# Side-chain replacements in an antibody Fv against a DUF2924 domain-containing protein

The binder covers a patch of the DUF2924 domain-containing protein from Alphaproteobacteria where helices rich in leucine and arginine meet neighbouring strands and loops. All structures and outcomes here are computed from predicted complexes, judged at the interface, and none is measured.

Target sequence: MAETLFHCDDALWQRFVALCRDRDETPGAVLRDLVRLEVKRNAARKAKSDEVIDERLLVRLRLLVAEALAEAESWSTLQAALRLRGLRFVASGGGLVLTDLATGKPLAKSSDVGPAYLALVRRFGAGFPGHPRPGLAAQALRPPAPPSDVRGSAGGQAR

Starting Fv: VH: EVQLVQSGAEVKKPGSSVKVSCKASGGSFRYHYVNWVRQAPGQGLEWMGGIRTVLGLTNYAQKFQGRVTITADESTSTAYMELSSLRSEDTAVYFCARGLTTEPTVPDIWGQGTMVTVSS VL: QSVLTQPPSASGTPGLRVTISCSGSSSNIGSNDVNWYQHLPGTAPKLLIHSNNQRPSGVPDRFSGSKSGTSASLAISGLQSEDEADYYCAAFDKSSSETVFGGGTKLTVL

Structure prediction before any mutation:
């Protein structure tokens, strides 16, 4: 557990303490939450910055992906067509990232250079082979609900 | 049939730069990764870097980072490697090599090599 | 000081078999395919093996490759005098993002 001292304007501090009291929280608990949120925002900002590429590269990638998609009938044929163009999709988070075949360097999200992952799932009728989030693909492929029944929902559920 | 033709031999002074060209004839570089590999006298093969030509994306060996610049001109099917701040130990034969389309870090077609001599 | 380790020399008798070893690490041979090159000084290197054990068109079937763990081997059966050359293994190293070569093996055919 770390301790540190900081100087704070007395009027500002008193307003902060009053806020904490109104929320039935200690100042320490609120400060720990604020530190956690700032660390989380900074990590997200860094991750986004590292994935940015210039506009001319994106235009070229979109053309190559469009060519590969025109040839593709499945995930395997899409990957083969991308491989012939020096590219490869890799699972990342809830979607796909296009990578350079030679170095493995991430170049763009699938949604930035073509259809988003779930659109491709619907097109090919299956999730990306080995994707760590199989539930996302399963949900996207679920048939539409059958024609609605009249449902007695007096005890509807919260989520 | 694709051939890679490199520019001619060069003699350079220490501290100067050299730019070697590599032109594809009978084909193109569009979907290919072009590698640059050198061999100093009595030494083995040493990878310097490469370029994904259609994207302009480069990857350099750490040893040459800051001294090597690799470029490509798709319209002329020509790749270039420039090495700056030359030293006597940069005396070598420099090869360009086109990677297999599906295995881009596997050079299949090689240029004839360009001898660069660095002497004072 | 090559990243991949090869014996500096090897020798073999015509008609017999010789092997050349290549030792790497988990970040190169352990994670990526191994390639082999034949190099005669004064010429461009020639690709003998790619994808660990695949021969390009025009490479005789007496050349074969294998990989196990972080090591690879090139085997030449029915050894011929024209096989006298330098041989290099190569692989992509994912930790440095570089193609790395072995130091080369000078093969002498006695």
């Amino acid at each position: 557990m770390a301790e540190t001292l900081f100087h704070c304007d007395d009027a500002l501090w008193q307003r902060f303490v009053a806020l904490c009291r109104d929320r039935d929280e200690t100042p320490g608990a609120v400060l720990r939450d604020l530190v956690r949120l700032e660390v989380k925002r900074n990590a997200a900002r860094k991750a986004k910055s590292d994935e940015v590429i210039d506009e001319r590269l994106l235009v070229r990638l979109r053309l190559l992906v469009a060519e590969a998609l025109a040839e593709a009938e499945s995930w395997s044929t899409l990957q083969a067509a991308l491989r012939l163009r020096g590219l490869r999709f890799v699972a990342s988070g809830g979607g796909l990232v296009l990578t350079d075949l030679a170095t493995g360097k991430p170049l763009a999200k699938s949604s930035d250079v073509g259809p988003a992952y779930l659109a491709l799932v619907r097109r090919f009728g299956a999730g990306f082979p080995g994707h760590p989030r199989p539930g996302l693909a399963a949900q996207a492929l679920r048939p539409p609900a059958p024609p609605s029944d009249v449902r007695g929902s007096a005890g509807g559920q919260a989520r | 049939e694709v051939q890679l033709v490199q520019s001619g031999a060069e003699v350079k002074k220490p501290g100067s730069s050299v730019k070697v060209s590599c032109k594809a004839s009978g084909g193109s570089f569009r979907y290919h990764y072009v590698n640059w590999v050198r061999q100093a006298p009595g030494q083995g093969l040493e990878w310097m870097g490469g370029i994904r030509t259609v994207l302009g994306l480069t990857n350099y060996a750490q040893k040459f980072q800051g001294r090597v610049t690799i470029t490509a001109d798709e319209s002329t099917s020509t790749a270039y490697m420039e090495l700056s701040s030359l030293r006597s130990e940069d005396t070598a034969v420099y090869f360009c090599a086109r990677g297999l389309t599906t295995e881009p870090t596997v050079p299949d077609i090689w240029g004839q090599g360009t001898m660069v001599t660095v002497s004072s | 000081q090559s990243v991949l380790t090869q014996p500096p020399s090897a020798s073999g008798t015509p008609g017999l078999r010789v092997t050349i070893s290549c030792s790497g690490s988990s970040s190169n041979i352990g994670s990526n395919d191994v390639n082999w090159y034949q190099h005669l000084p004064g010429t461009a290197p020639k690709l003998l093996i790619h994808s660990n054990n695949q021969r390009p068109s025009g490479v005789p079937d007496r050349f074969s490759g294998s990989k196990s763990g972080t090591s690879a081997s090139l085997a030449i059966s029915g050894l011929q005098s024209e096989d006298e050359a330098d041989y290099y293994c190569a692989a992509f190293d994912k930790s440095s993002s570089e193609t790395v070569f072995g130091g080369g093996t000078k093969l002498t055919v006695l």

Binder residues carry H: for the heavy chain or L: for the light chain, numbered sequentially along each. Residues without a prefix belong to the target. Each candidate is built on and compared with the working design, the best so far.

Candidate 1. H:E103->H replaces a CDR-H3 residue with no stable target contact. Under this replacement, the predicted interface is neither stronger nor weaker, and the working design stays. The histidine also finds no partner, which probably explains the indifference, although some contacts shift elsewhere.

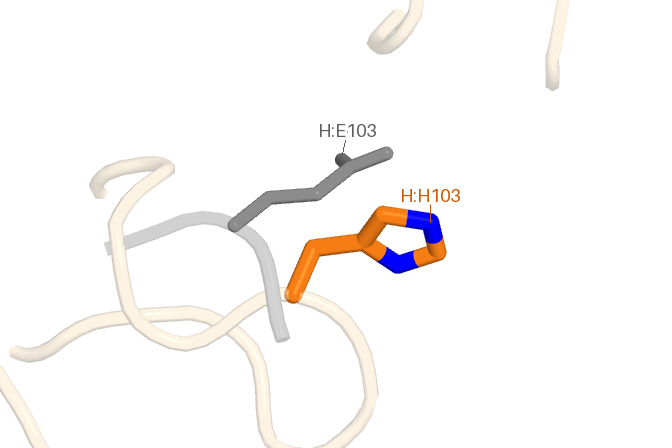
H:E103->H, with the old side chain gray and the new one orange; target residues, otherwise blue, are too distant to appear. These views use one predicted model apiece and draw its polar contacts as dashes; the text goes by what most predictions agree on, which may be fewer bonds.

Candidate 2. H:T101->Q and H:T102->G replace threonines that respectively pack against L84 and make a backbone hydrogen bond to R83. Given both, binding is expected to improve, and they enter the working design. H:Q101 keeps the packing and adds a hydrogen bond to the L84 backbone, while H:G102 keeps the R83 bond. Glutamine's reach or glycine's flexibility could be responsible.

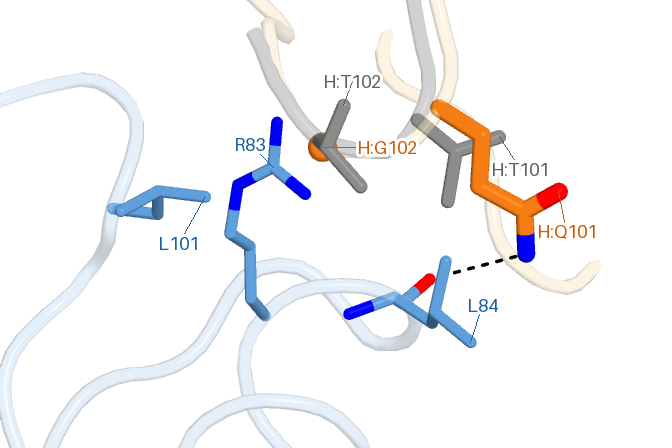
H:T101->Q and H:T102->G with target R83, L84 and L101.

Candidate 3. H:Y33->H and L:F92->W alter rings resting on A102 and T103, respectively. With these on the binder, predicted binding goes down, and neither is kept. L:W92 still meets T103, but H:H33 only grazes A102, so poorer coverage of that loop may be the cost.

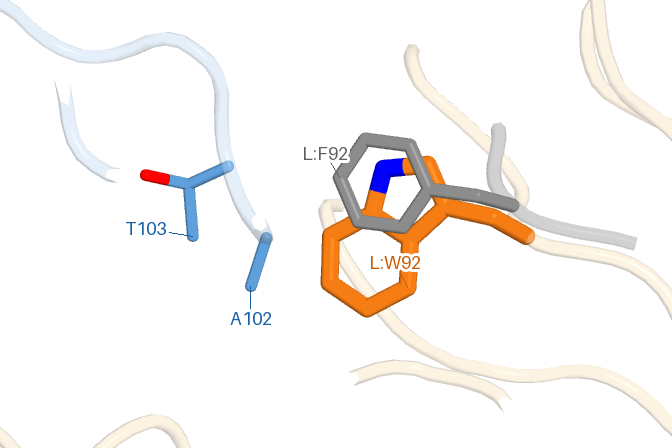
L:F92->W with target A102 and T103.

Candidate 4. H:L57->E changes a CDR-H2 leucine lying against D100 and L107. Upon this replacement, the complex is predicted to form less readily, so leucine stays. The glutamate leaves both partners for the target's L57. A carboxylate probably sits poorly between an aspartate and a hydrophobic side chain.

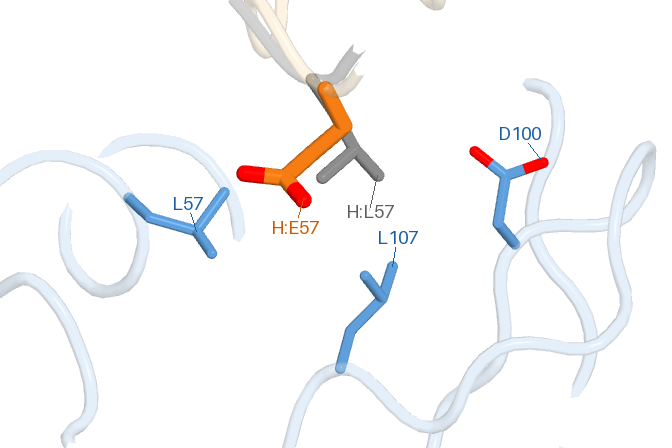
H:L57->E with target L57, D100 and L107.

Candidate 5. H:Y31->L comes with H:L57->Q. The tyrosine touches L64 and R85 and hydrogen-bonds to E67; the leucine touches D100 and L107. With both replacements present, the modelled hold loosens greatly, and the pair is dropped. No reliable pose emerges, so contacts cannot explain the loss.

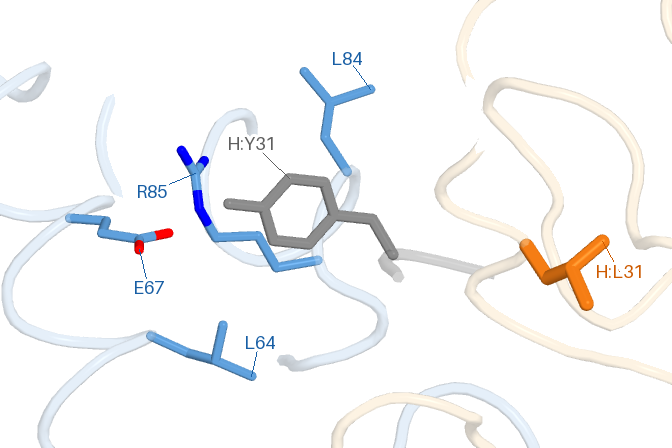
H:Y31->L, laid onto the earlier pose, with target L64, E67, L84 and R85.

Candidate 6. H:R52->N and H:P104->I replace an arginine against G86 and a proline against L101 and A102. The computed call is weakened binding, and neither is kept. H:N52 scarcely reaches R85 and G86, while H:I104 moves onto G86. Either the shorter reach or the lost proline packing may contribute.

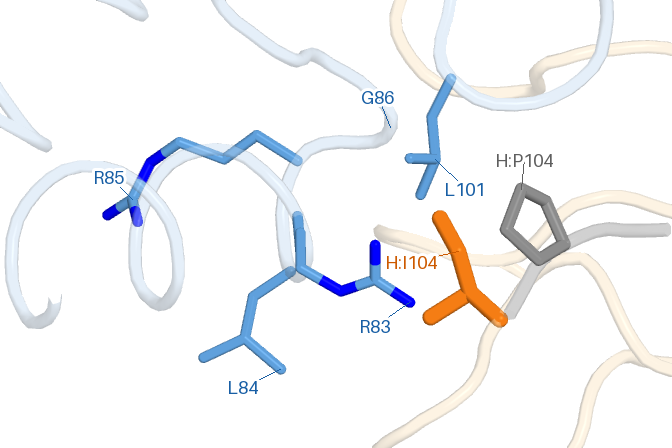
H:P104->I with target R83 to G86 and L101.

Candidate 7. H:L55->H accompanies L:F92->I. The leucine nestles among target L57, R60, L61 and L64, with a backbone hydrogen bond to R60; the phenylalanine meets T103. Under this pair, the predicted interface becomes much weaker, and the working design stands. The pose is too uncertain to read, though a polar ring plausibly suits that leucine cluster badly.

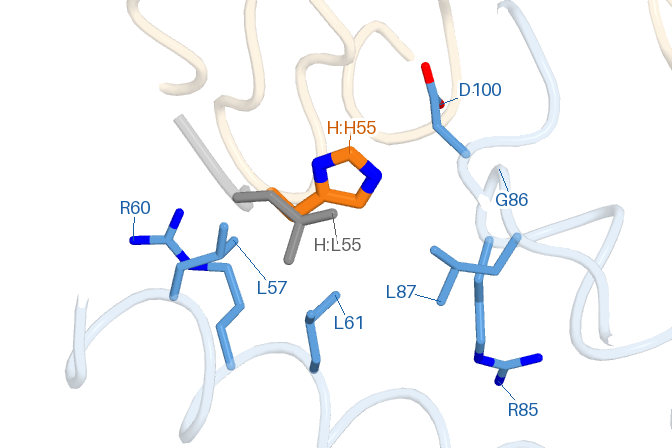
H:L55->H with target residues including L57, R60 and L61.

Candidate 8. H:P104->V and L:F92->L change the residues covering L101, A102 and T103. Given these, expected binding is about unaltered, and neither is adopted. L:L92 retains T103, while H:V104 has no lasting contact. Gains elsewhere, including a hydrogen bond from H:N59 to K105, may offset the losses.

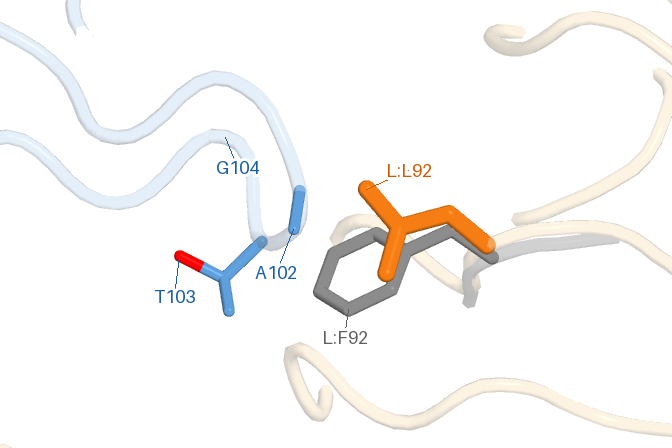
L:F92->L with target A102, T103 and G104.

Candidate 9. H:P104->F alone replaces the proline on L101 and A102. With it on the binder, predicted binding falls, so proline stays. The phenylalanine merely brushes R83, suggesting that its ring cannot fit where proline sits.

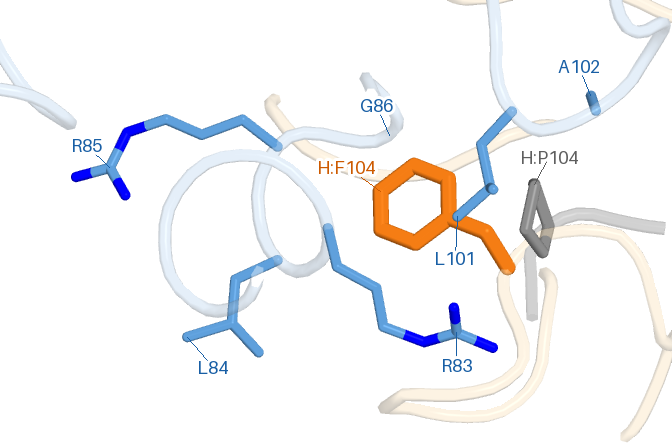
H:P104->F with target R83 to G86, L101 and A102.

Candidate 10. H:R52->N and H:P104->W replace the arginine on G86 and the proline on L101 and A102. Upon these replacements, the modelled complex forms far less readily, and both are discarded. H:W104 lies across R85, G86 and L101, H:N52 hardly touches the target, and the pose shifts. Tryptophan's bulk may displace the binder.

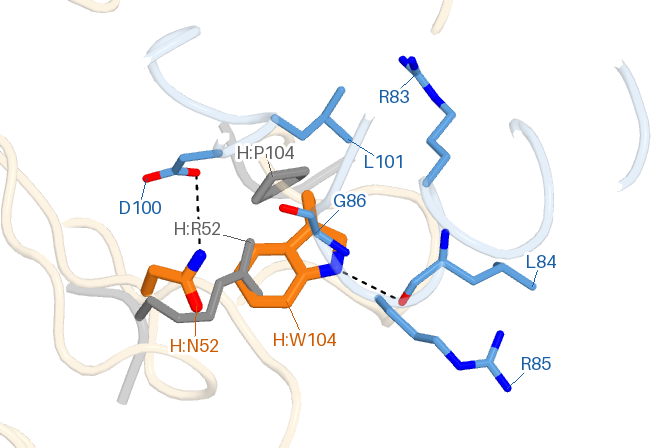
H:R52->N and H:P104->W with target R83 to G86, D100 and L101.

Candidate 11. H:Q101->I and H:T105->W replace the glutamine bonded to the L84 backbone and a threonine against A102. With both present, the predicted hold loosens sharply, and neither is kept. H:I101 still touches L84 without the hydrogen bond, and H:W105 covers L101 and A102. The missing bond or crowding may matter, but the contacts hardly explain so large a drop.

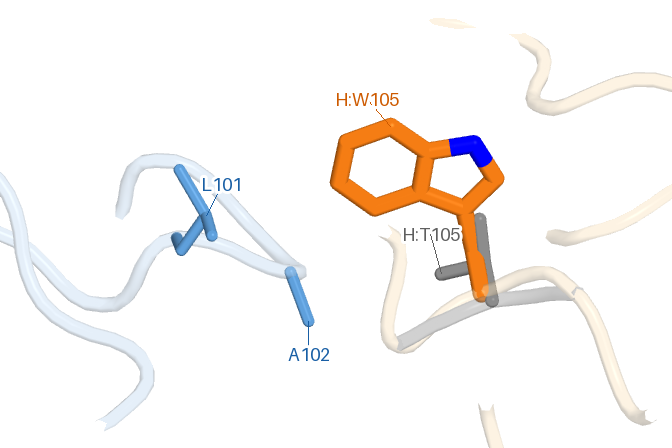
H:T105->W with target L101 and A102.

Candidate 12. H:L55->N and L:S97->G replace the leucine in the helical cluster and a serine that skims K105. The computed call is weaker binding, so the working design stays. H:N55 trades its packing for hydrogen bonds to the R85 and G86 backbone, L:G97 has no stable partner, and the pose moves. Polar bonds apparently fail to repay the lost hydrophobic burial.

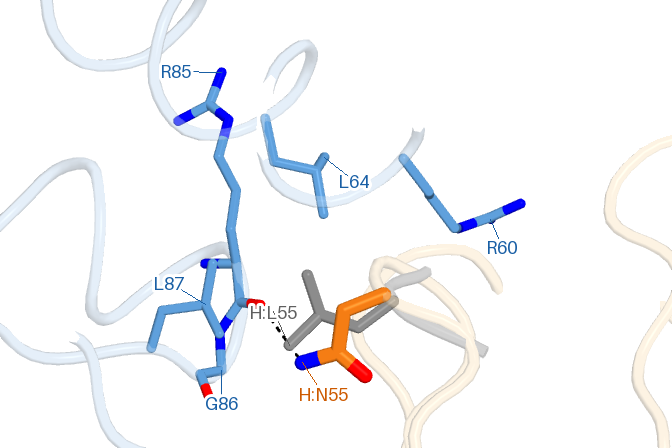
H:L55->N with target R60, L64, R85, G86 and L87.

Candidate 13. H:Y31->L alone replaces the CDR-H1 tyrosine that contacts L64, R85 and E67. Under this replacement, the predicted interface becomes stronger, and it joins the working design. H:L31 retains only the R85 packing, so the contacts do not explain the gain. The loss in candidate 5 now points toward H:L57->Q or the combination.

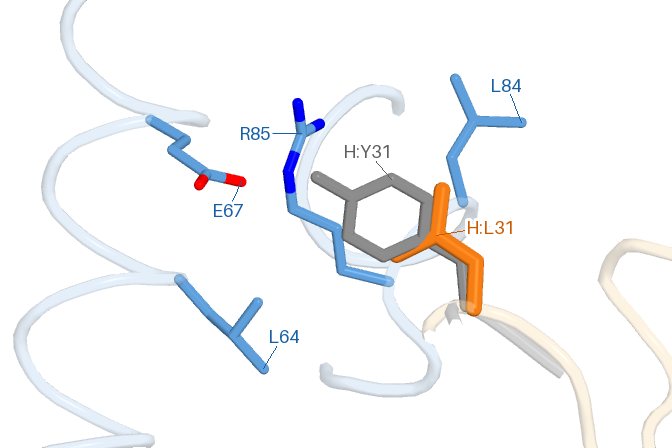
H:Y31->L with target L64, E67, L84 and R85.

Candidate 14. H:L31->Y and H:Q101->E change residues resting on R85 and L84, respectively. Given the pair, expected binding is diminished, and neither is kept. H:Y31 regains its E67 hydrogen bond, and H:E101 still meets L84. Undoing the previous gain may suffice as a reason, leaving glutamate's own effect uncertain.

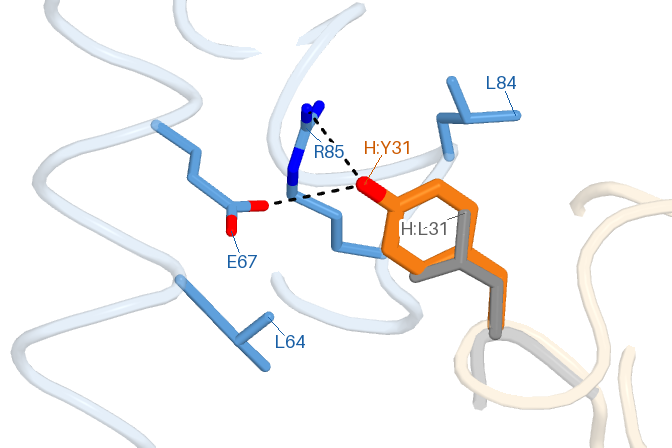
H:L31->Y with target L64, E67, L84 and R85.

Candidate 15. H:R52->H and H:E103->H replace the arginine against G86 and a glutamate without a steady partner. With these on the binder, predicted binding goes up, and both are carried forward. H:H52 hydrogen-bonds to the R85 backbone, while H:H103 only brushes R83. Since H:E103->H was neutral in an earlier background, H:H52 is the likelier contributor, though it is never tested alone.

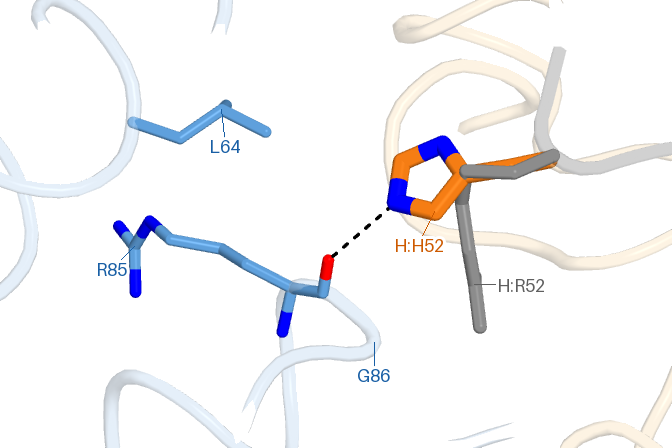
H:R52->H with target L64, R85 and G86.

Candidate 16. H:H52->R and H:G102->T revert residues that hydrogen-bond to R85 and R83, respectively. Upon these reversions, the complex is predicted to form far less readily, and the working design stands. Yet H:R52 bonds to the G86 backbone and forms a salt bridge with D100, while H:T102 adds packing against R83. These contacts do not account for the loss; strain or the cost of burying charge might.

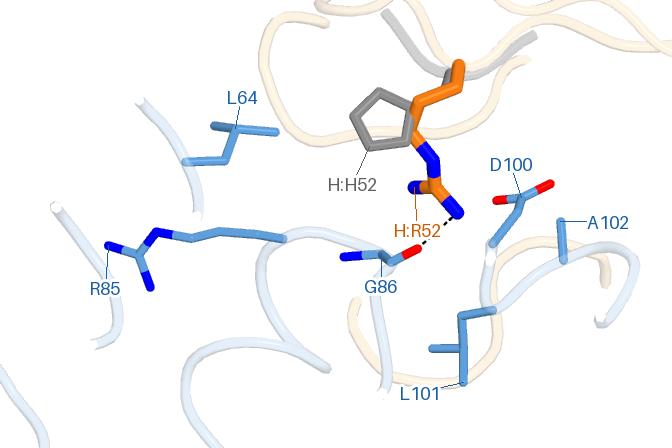
H:H52->R with target residues including R85, G86 and D100.

Candidate 17. H:P104->L replaces the proline lying on L101 and A102. With leucine present, the modelled hold loosens, and proline is retained. H:L104 moves to G86, and a new hydrogen bond from H:H103 to R83 does not compensate. Again, a larger side chain seems unable to occupy proline's place.

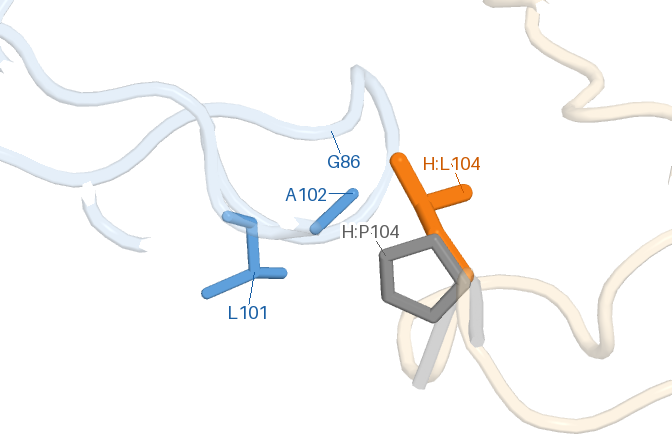
H:P104->L with target G86, L101 and A102.

The best design overall is candidate 15, carrying H:Y31->L, H:R52->H, H:T101->Q, H:T102->G and H:E103->H. Its interface is modelled with confidence, and its predicted binding is far better than that of the starting Fv.

Final Fv: VH: EVQLVQSGAEVKKPGSSVKVSCKASGGSFRLHYVNWVRQAPGQGLEWMGGIHTVLGLTNYAQKFQGRVTITADESTSTAYMELSSLRSEDTAVYFCARGLQGHPTVPDIWGQGTMVTVSS VL: QSVLTQPPSASGTPGLRVTISCSGSSSNIGSNDVNWYQHLPGTAPKLLIHSNNQRPSGVPDRFSGSKSGTSASLAISGLQSEDEADYYCAAFDKSSSETVFGGGTKLTVL

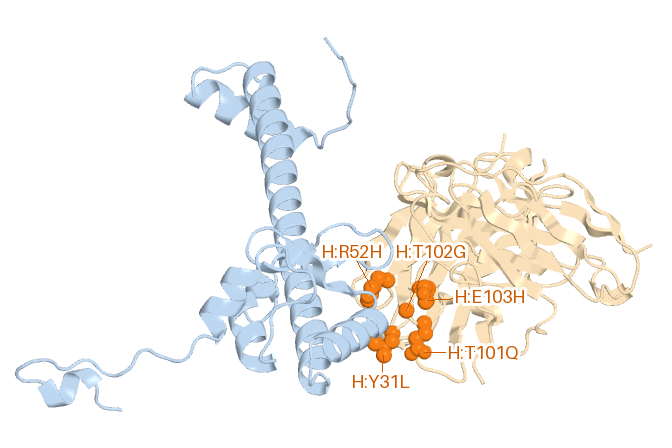
The whole final complex, with the target pale blue, the binder pale orange and side chains that differ from the start as orange spheres.

Against this target, the predictions favor a hydrophobic CDR-H2, with H:V54 and H:L55 on the helical surface around R60 and L64, and H:L57 against target L57 and L107. Along R83 to R85, they favor leucine at H:31, histidine at H:52 offering a hydrogen bond to the target backbone, and glutamine at H:101 paired with glycine at H:102. Compact H:P104 and H:T105, with H:Y33 and H:N59, cover the loop from L101 to T103, while H:R30 pairs with E67.

The predictions disfavor large side chains at H:104, glutamate at H:57 and, on evidence from paired replacements only, other polar residues at H:55 or H:57 and asparagine at H:52. An extra hydrogen bond or salt bridge is not by itself a sign of better predicted binding here.